# A helical minibinder against a YgjP-like metallopeptidase domain

The starting design was a 75-residue minibinder that laid three helices against a YgjP-like metallopeptidase domain-containing protein from Bacillota.

Target sequence: MFGNLDTVPELLKNYQYKTGEKHKFLGDYYRLLVSESPTTGVMINNNSMVLNVQDTQSIQHKEFVLDMWYREQAREVFVEAMATAIVKAAPYQVSFPDLKIYRLDNRWGSCSPKSQKVILNLELIKTPKECIEYIALHEMLHFRFPNHNLSFYGALSTLMSDWKEREDMLNRKYRLT

Starting binder: MSKLEKAQLAREKFVQSIYNDALSEVKLAFDKGDHKATIKATTSFKDSMEYAMSDEFTDRFISKEIKKLKDEDNQ

Here is the predicted structure of the unmutated complex.
């Protein structure tokens, strides 16, 4: 049903950024391959995440390079998820909000209707695209349904019938804390 | 020096190293005459420095560095 269970919440993991270490991207595990290179960056190669850094001994530099790559991926993937969510939410006349990407400690996203902003947690980039789409839609629906009541869940269920499965995945397999 | 002052100094050194690494990448692309790679490296330089100087990165770096210093005192 689910792949390998990971009992340590993501925000509590103590990564060492060594070759062979498992890192998540879009719901899959990739084995880190650390390589010395004058050109820093990350690329996916089959089941490997190739981390190119100038100093392979610096945990802090390896972390920084990987974090910048996650942010670069998130900018593209989250905008796509927001676009999908807006198309689904079109009957409720939700306009495209300003998207912000931050690491949040205890939630996957938030909505600020007054400022027309949605915040998506950067850690979503490690979860399947269907979970990212769920959170994007969830936060956008708050522009019309500010509270988690029958109207909110009714709209959510109409627009995304499997939303409970996606939420369960986030709460169990990909939990933050 | 306090743990906070030590952490702030460590951050300053780290940010300088990010700057030096990013600049070396731009110089490498420029010296090859690769215009497209030079533009890409310059954009990456800008993005890296914006993040490294951000409150989000600064707060996380300082917090981790203070924890590291506290753990070292327990050895």
């Amino acid at each position: 049903m689910f792949g390998n269970l990971d009992t340590v919440p993501e925000l509590l993991k103590n990564y060492q950024y060594k070759t062979g270490e498992k890192h998540k991207f879009l719901g899959d595990y990739y084995r880190l391959l650390v390589s010395e290179s004058p050109t820093t960056g990350v690329m996916i190669n089959n089941n490997s995440m190739v981390l190119n850094v100038q100093d392979t001994q610096s945990i802090q530099h390896k972390e920084f390079v990987l974090d910048m790559w996650y942010r670069e991926q998130a900018r593209e993937v989250f905008v796509e998820a927001m676009a999908t969510a807006i198309v689904k939410a079109a009957p409720y006349q939700v306009s495209f909000p300003d998207l912000k990407i931050y690491r949040l400690d205890n939630r996957w996203g938030s909505c600020s209707p007054k400022s027309q902003k949605v915040i998506l947690n950067l850690e979503l980039i490690k979860t399947p695209k269907e979970c990212i789409e769920y959170i994007a839609l969830h936060e956008m629906l708050h522009f019309r349904f500010p509270n988690h009541n029958l109207s909110f869940y009714g709209a959510l269920s109409t627009l995304m019938s499997d939303w409970k499965e996606r939420e369960d995945m986030l709460n169990r397999k990909y939990r933050l804390t | 020096m306090s743990k906070l002052e030590k952490a702030q100094l460590a951050r300053e050194k780290f940010v300088q190293s990010i700057y030096n690494d990013a600049l070396s990448e731009v110089k490498l692309a420029f010296d090859k005459g690769d215009h497209k790679a030079t533009i890409k490296a310059t954009t990456s330089f800008k993005d890296s420095m914006e993040y490294a100087m951000s409150d989000e990165f600064t707060d996380r770096f300082i917090s981790k560095e203070i924890k590291k210093l506290k753990d070292e005192d327990n050895q």

All structures and binding effects described here were computed, and none was measured.

The target's Phe64 projected from a helix into a cluster of binder side chains: Phe14, Ile18, Ser48, Tyr51, Ala52 and Phe57. On one side, the binder's first helix ran along the target loops carrying Pro38, Thr39, Thr40 and Gln54. On the other, its third helix reached the target's Arg71, Tyr102 and Arg103.

Each candidate carried one or more swaps in the parent, the best binder up to that point. Residues below belong to the binder unless assigned to the target.

## The second and third helices

After tyrosine was put in place of Glu56, on the third helix, the predicted affinity was much lower. The glutamate had formed a salt bridge with target Arg71, rested against target Tyr102 and hydrogen-bonded to the backbone of target Arg103. The candidate could not be placed reliably on the target, so the missing charge was only a plausible cause.

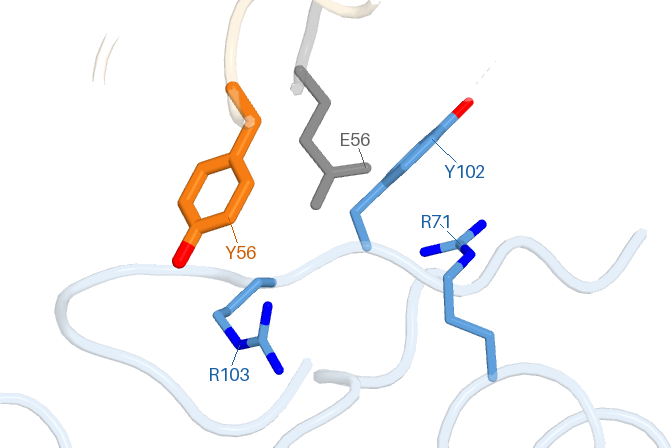
Tyrosine (orange) in place of Glu56 (gray), with the target's Arg71, Tyr102 and Arg103 in blue. Dashes in these pictures mark polar contacts in a single prediction; only those that persist from model to model count as bonds in the text.

Modelling said that tyrosine in place of Ser44, on the second helix, strengthened the interface. The serine had made no lasting contact, whereas the ring reached target Met68, which Ser48 now touched too. Covering that nonpolar side chain probably supplied the gain. This candidate became the parent.

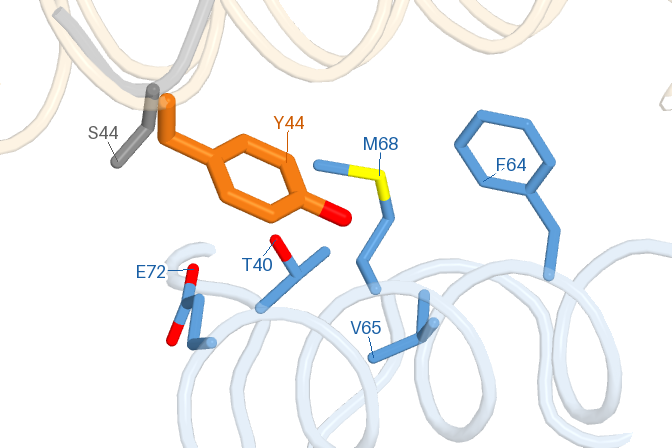
Tyrosine in place of Ser44, with target residues including Phe64, Met68 and Glu72.

The computed verdict on glutamate in place of Tyr44, asparagine in place of Phe57 and tyrosine in place of Phe61 was greatly reduced binding. The old rings had lain against the target's Met68, Phe64 and Gln60, respectively. None of their replacements held a contact, and the binder sat differently. Lost nonpolar packing was a likely cause, though no single swap could be blamed.

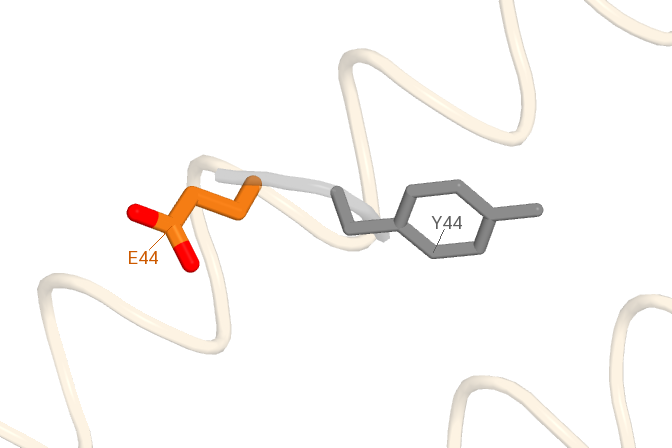
Glutamate in place of Tyr44, with the old binder laid onto the new pose and no target residue near enough to draw.

Between the Tyr44 parent and a candidate with tyrosine in place of Glu56, the better predicted binder was the parent, by far. Tyr56 lay against the target's Tyr102 and Arg103 and kept the backbone hydrogen bond, but a neutral ring could not replace the salt bridge to target Arg71. Glu65 also lost its hydrogen bond to target Gln60.

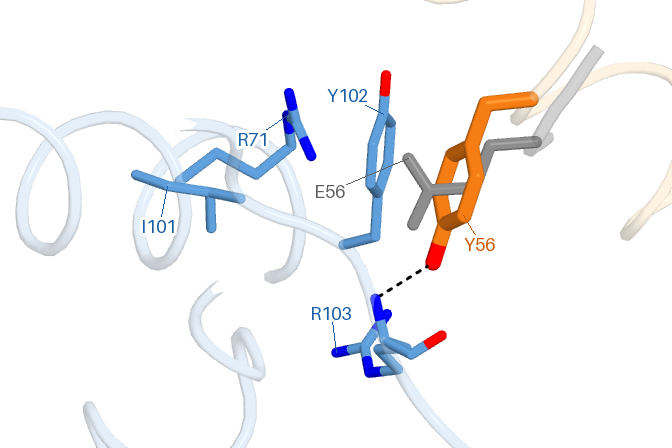
Tyrosine in place of Glu56, beside the target's Arg71, Ile101, Tyr102 and Arg103.

## The first helix and its neighbours

As for serine in place of Phe14 and arginine in place of Glu25, both on the first helix, the binder was predicted to end up binding far worse. Phe14 had covered the target's Gln60, His61 and Phe64, and Glu25 had hydrogen-bonded to target Thr40. The swaps removed a large ring and reversed a charge, but no dependable pose emerged to show what either did.

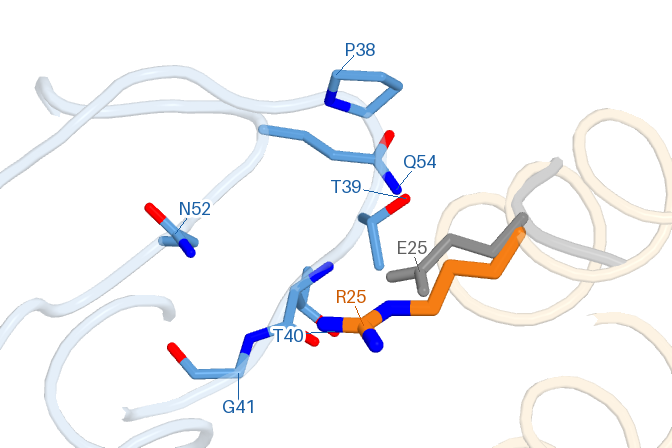
Arginine in place of Glu25, laid onto the earlier design's pose near the target's Thr39, Thr40 and Gln54.

With methionine in place of Ile18 and leucine in place of Phe57, the computed affinity fell sharply. Both positions still touched target Phe64, Met18 also reached target His61, and Tyr51 gained packing against target Asp67. The contacts did not explain the loss.

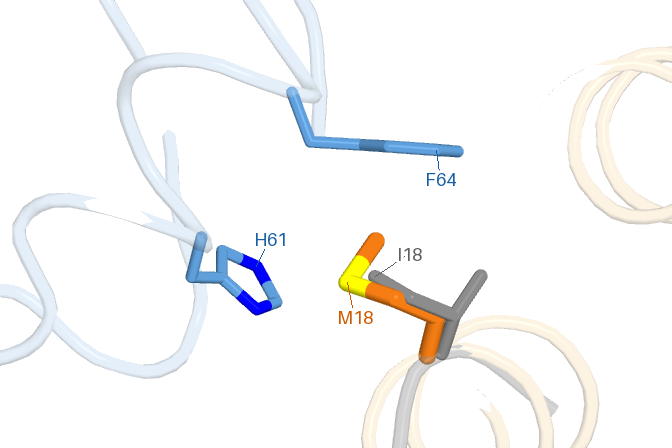
Methionine in place of Ile18, with the target's His61 and Phe64.

The model indicated that leucine in place of Ser17, histidine in place of Tyr44 and tyrosine in place of Phe57 greatly weakened the interface. Position 17 traded a hydrogen bond to target His61 for packing, His44 left target Met68 to hydrogen-bond with target Glu72, and Tyr57 stayed on target Phe64. Elsewhere, Glu25 lost a hydrogen bond to target Thr40, Asp21 rearranged its contacts, and Asp47 paired with target Arg75. The new polar contacts apparently did not make up for what was lost.

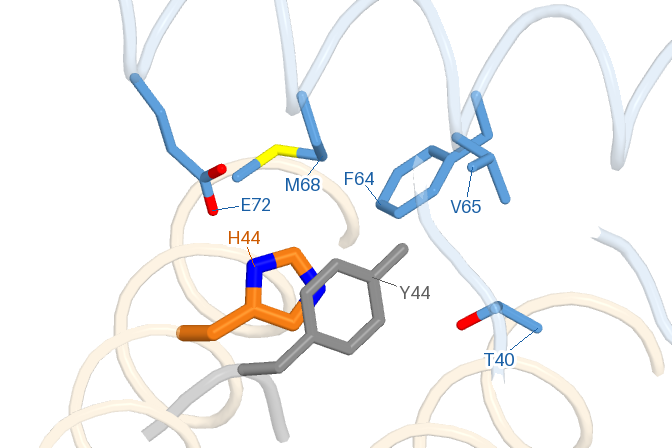
Histidine in place of Tyr44, with target residues including Met68 and Glu72.

The predicted verdict on leucine in place of Asp21, phenylalanine in place of Leu28 and arginine in place of Lys64 was improved binding. Leu21 kept the packing and backbone hydrogen bond to target Gln54 and also leaned on target His61, which lost its hydrogen bond from Ser17. Phe28 stayed against target Pro38, and Arg64 preserved the salt bridge with target Glu63. Added nonpolar coverage may have helped, since aromatic rings sit well on proline and leucine can cover a histidine face, but the swaps were not separated. All three passed into the new parent.

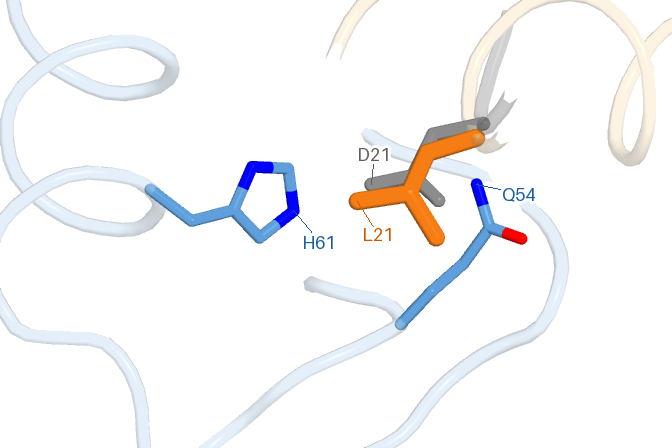
Leucine in place of Asp21, with the target's Gln54 and His61.

Of the parent and a candidate with leucine in place of Glu25 and methionine in place of Phe28, the parent was expected to bind much better. Leu25 touched target Thr39 but could not hydrogen-bond to target Thr40, while Met28 lay along the target's Pro38 and Thr39. Ser17 regained its bond to target His61, and Leu21 lost its backbone bond to target Gln54. The result suggested that this loop needed a polar partner as well as packing.

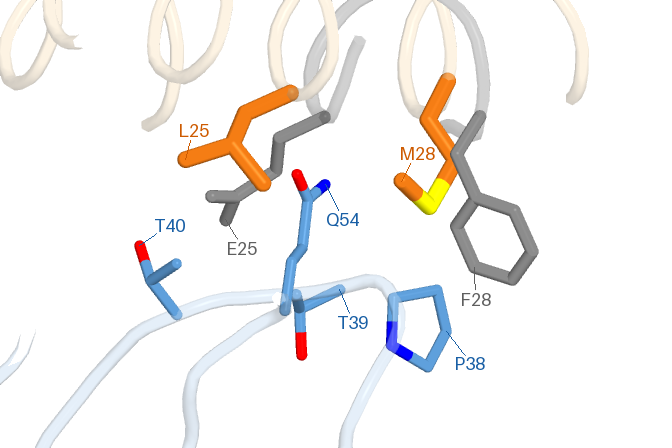
Leucine in place of Glu25 and methionine in place of Phe28, with the target's Pro38, Thr39, Thr40 and Gln54.

## Around the target's Phe64 and Arg71

As for tyrosine in place of Glu56 in this parent, the modelled binder ended up binding far worse. Tyr56 only rested against target Arg103, without the glutamate's salt bridge or hydrogen bond. The binder shifted, taking Leu21 off the target's Gln54 and His61, although Asp47 reached target Arg75 and Arg64 met target Ile59. The same result in three parents pointed to a role for the carboxylate.

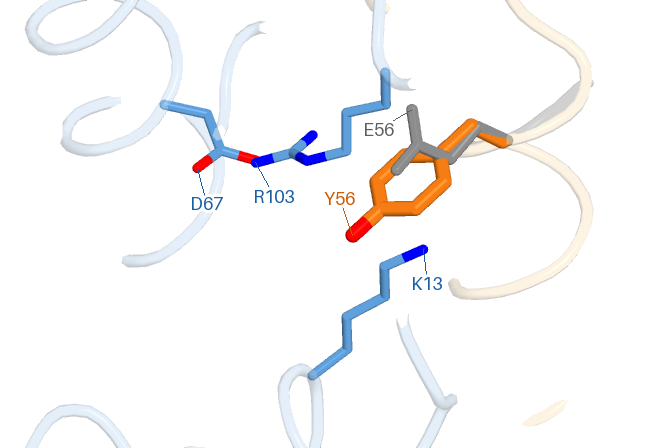
Tyrosine in place of Glu56, with the old binder laid onto the new pose and the target's Lys13, Asp67 and Arg103 drawn.

After isoleucine went in place of Phe57, the predicted affinity was lower. The shorter, branched side chain no longer held contact with target Phe64. Glu25 also lost packing against target Thr40, and Tyr51 lost a hydrogen bond to target Arg71, while Arg60 gained a salt bridge with target Asp67. The ring may have helped to seat the surrounding interface.

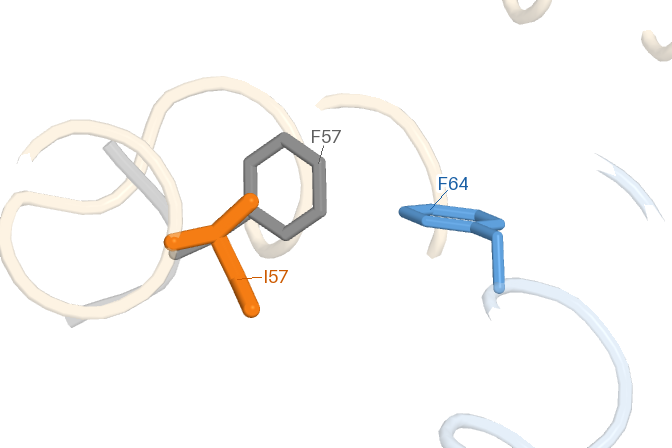
Isoleucine in place of Phe57, with the target's Phe64.

Modelling said that asparagine in place of Ser48, on the second helix, weakened the interface. Asn48 still touched target Phe64, but Tyr44, one turn away, came off target Met68. The larger amide may have crowded a spot that suited serine.

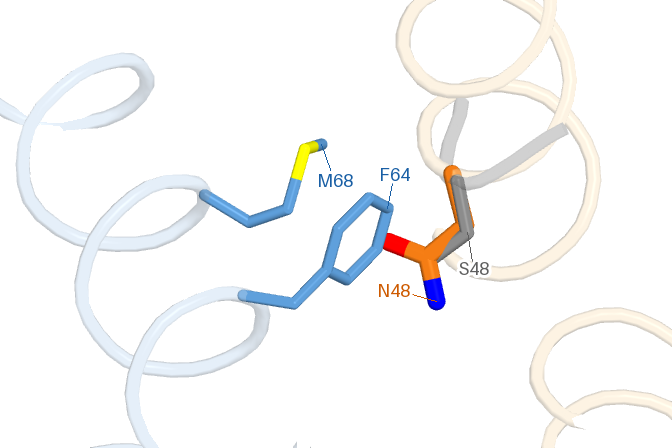
Asparagine in place of Ser48, with the target's Phe64 and Met68.

The computed verdict on histidine in place of Ala22, leucine in place of Ala52 and glutamine in place of Phe61 was reduced binding. Ala22 had only grazed target Gln54, and His22 found no stable partner. Leu52 kept contact with target Phe64, while Gln61 merely brushed target Gln60, where the ring had packed. Tyr51 lost its bond to target Arg71, and Arg60 switched its salt bridge from target Glu63 to target Asp105. Losing the ring was one possible cause among several.

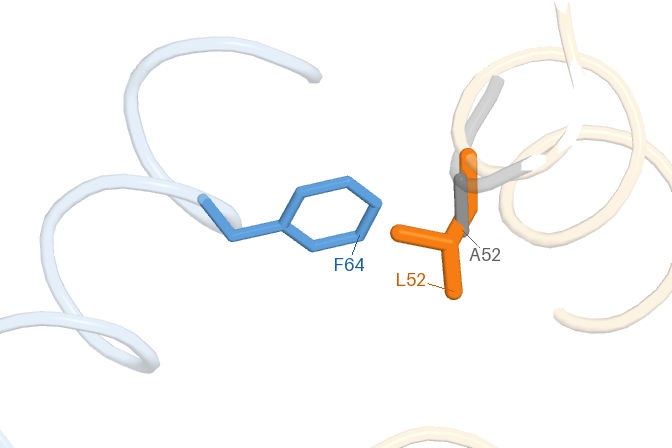
Leucine in place of Ala52, with the target's Phe64.

## The target's Thr40 loop

Between the parent and a candidate with methionine in place of Glu25, the prediction strongly favored the parent. Met25 still lay against the target's Thr39 and Thr40, but the hydrogen bonds to the latter's side chain and backbone were gone, as was the bond from Tyr51 to target Arg71. Extra contacts from Ser17, Ile18 and Phe28 did not compensate, which implied that filling the space was not enough.

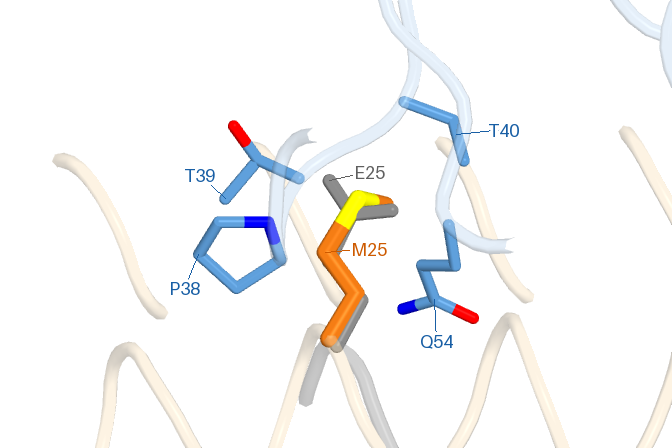
Methionine in place of Glu25, with the target's Pro38, Thr39, Thr40 and Gln54.

As for glutamine in place of Glu25, the binder was expected to bind worse. The amide kept the hydrogen bonds to target Thr40, though it lost packing there. That fitted a milder loss than with methionine, and a neutral amide probably accepted those bonds less strongly than a carboxylate.

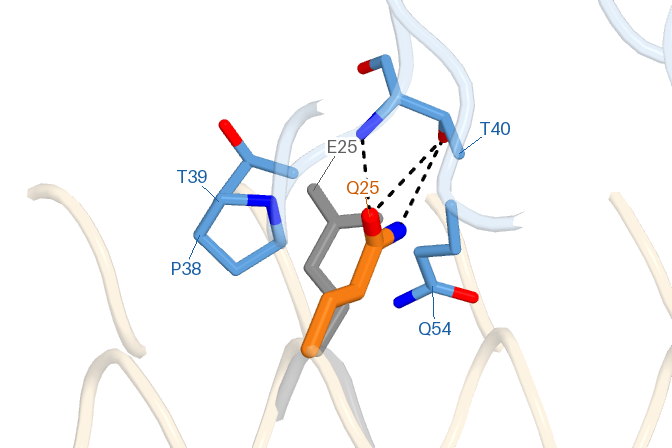
Glutamine in place of Glu25, with the target's Pro38, Thr39, Thr40 and Gln54.

## The central cluster and the first helix

With glutamine in place of Ile18, asparagine in place of Phe28 and glycine in place of Ala52, the predicted affinity was much lower. Gln18 stayed on target Phe64 and hydrogen-bonded to target His61, but Asn28 let go of target Pro38 and Gly52 scarcely reached target Phe64. Glu25 and Glu56 gained contacts, while Tyr51 lost its bond to target Arg71. Thinner nonpolar packing was a likely cost, and glycine may also have loosened the helix.

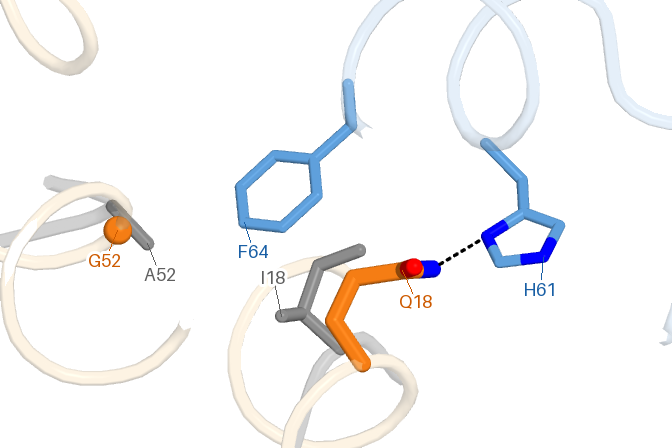
Glutamine in place of Ile18 and glycine in place of Ala52, with the target's His61 and Phe64.

The model indicated that threonine in place of Asn20 and leucine in place of Ala52 strengthened the interface. Position 20 had no lasting target contact before or after, and Leu52 set a larger nonpolar side chain against target Phe64. Asp47 gained a salt bridge with target Arg75, while Phe57 came off target Phe64 and Tyr51 lost its hydrogen bond to target Asp67. Leucine may have taken over some packing from Phe57, but it was never tested alone and had also appeared in a losing candidate. Both swaps were kept.

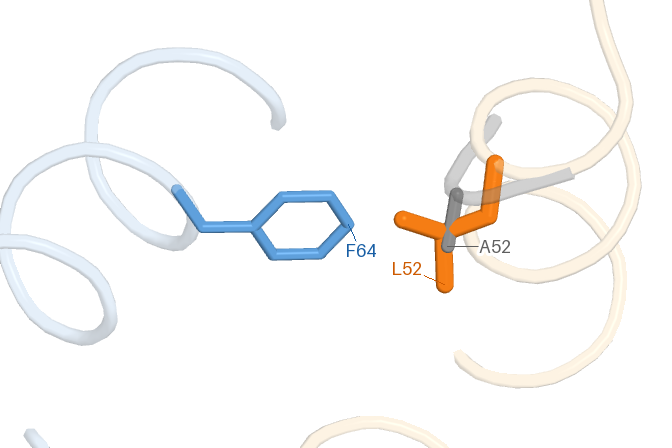
Leucine in place of Ala52, beside the target's Phe64.

## The whole interface

That last candidate was the best overall and was predicted to bind far better than the start. It carried Thr20, Leu21, Phe28, Tyr44, Leu52 and Arg64.

Final binder: MSKLEKAQLAREKFVQSIYTLALSEVKFAFDKGDHKATIKATTYFKDSMEYLMSDEFTDRFISREIKKLKDEDNQ

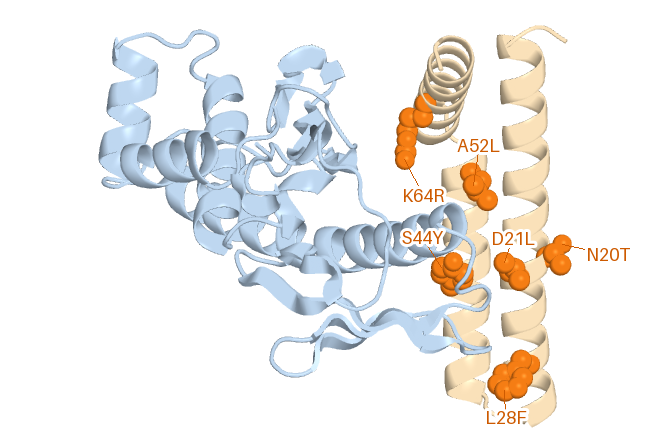
The final complex, with the target pale blue, the binder pale orange and side chains that differ from the start as orange spheres.

The predictions favored a largely nonpolar cradle for the target's Phe64, built from Phe14, Ile18, Tyr51 and Leu52, with a small serine at 48 and a tyrosine at 44 covering target Met68. Every candidate that replaced Phe57 fared worse, although that ring had left target Phe64 in the final design. Leu21 by target His61, Phe28 on target Pro38 and Arg64 opposite target Glu63 were favored as a group.

On either side of the cradle, the predictions favored glutamate: Glu25 to hydrogen-bond with target Thr40, and Glu56 to pair with target Arg71 and the backbone of target Arg103. The swaps to avoid were nonpolar residues or even glutamine at 25, tyrosine at 56, asparagine at 48, and combinations that traded the nonpolar contacts for small or polar side chains.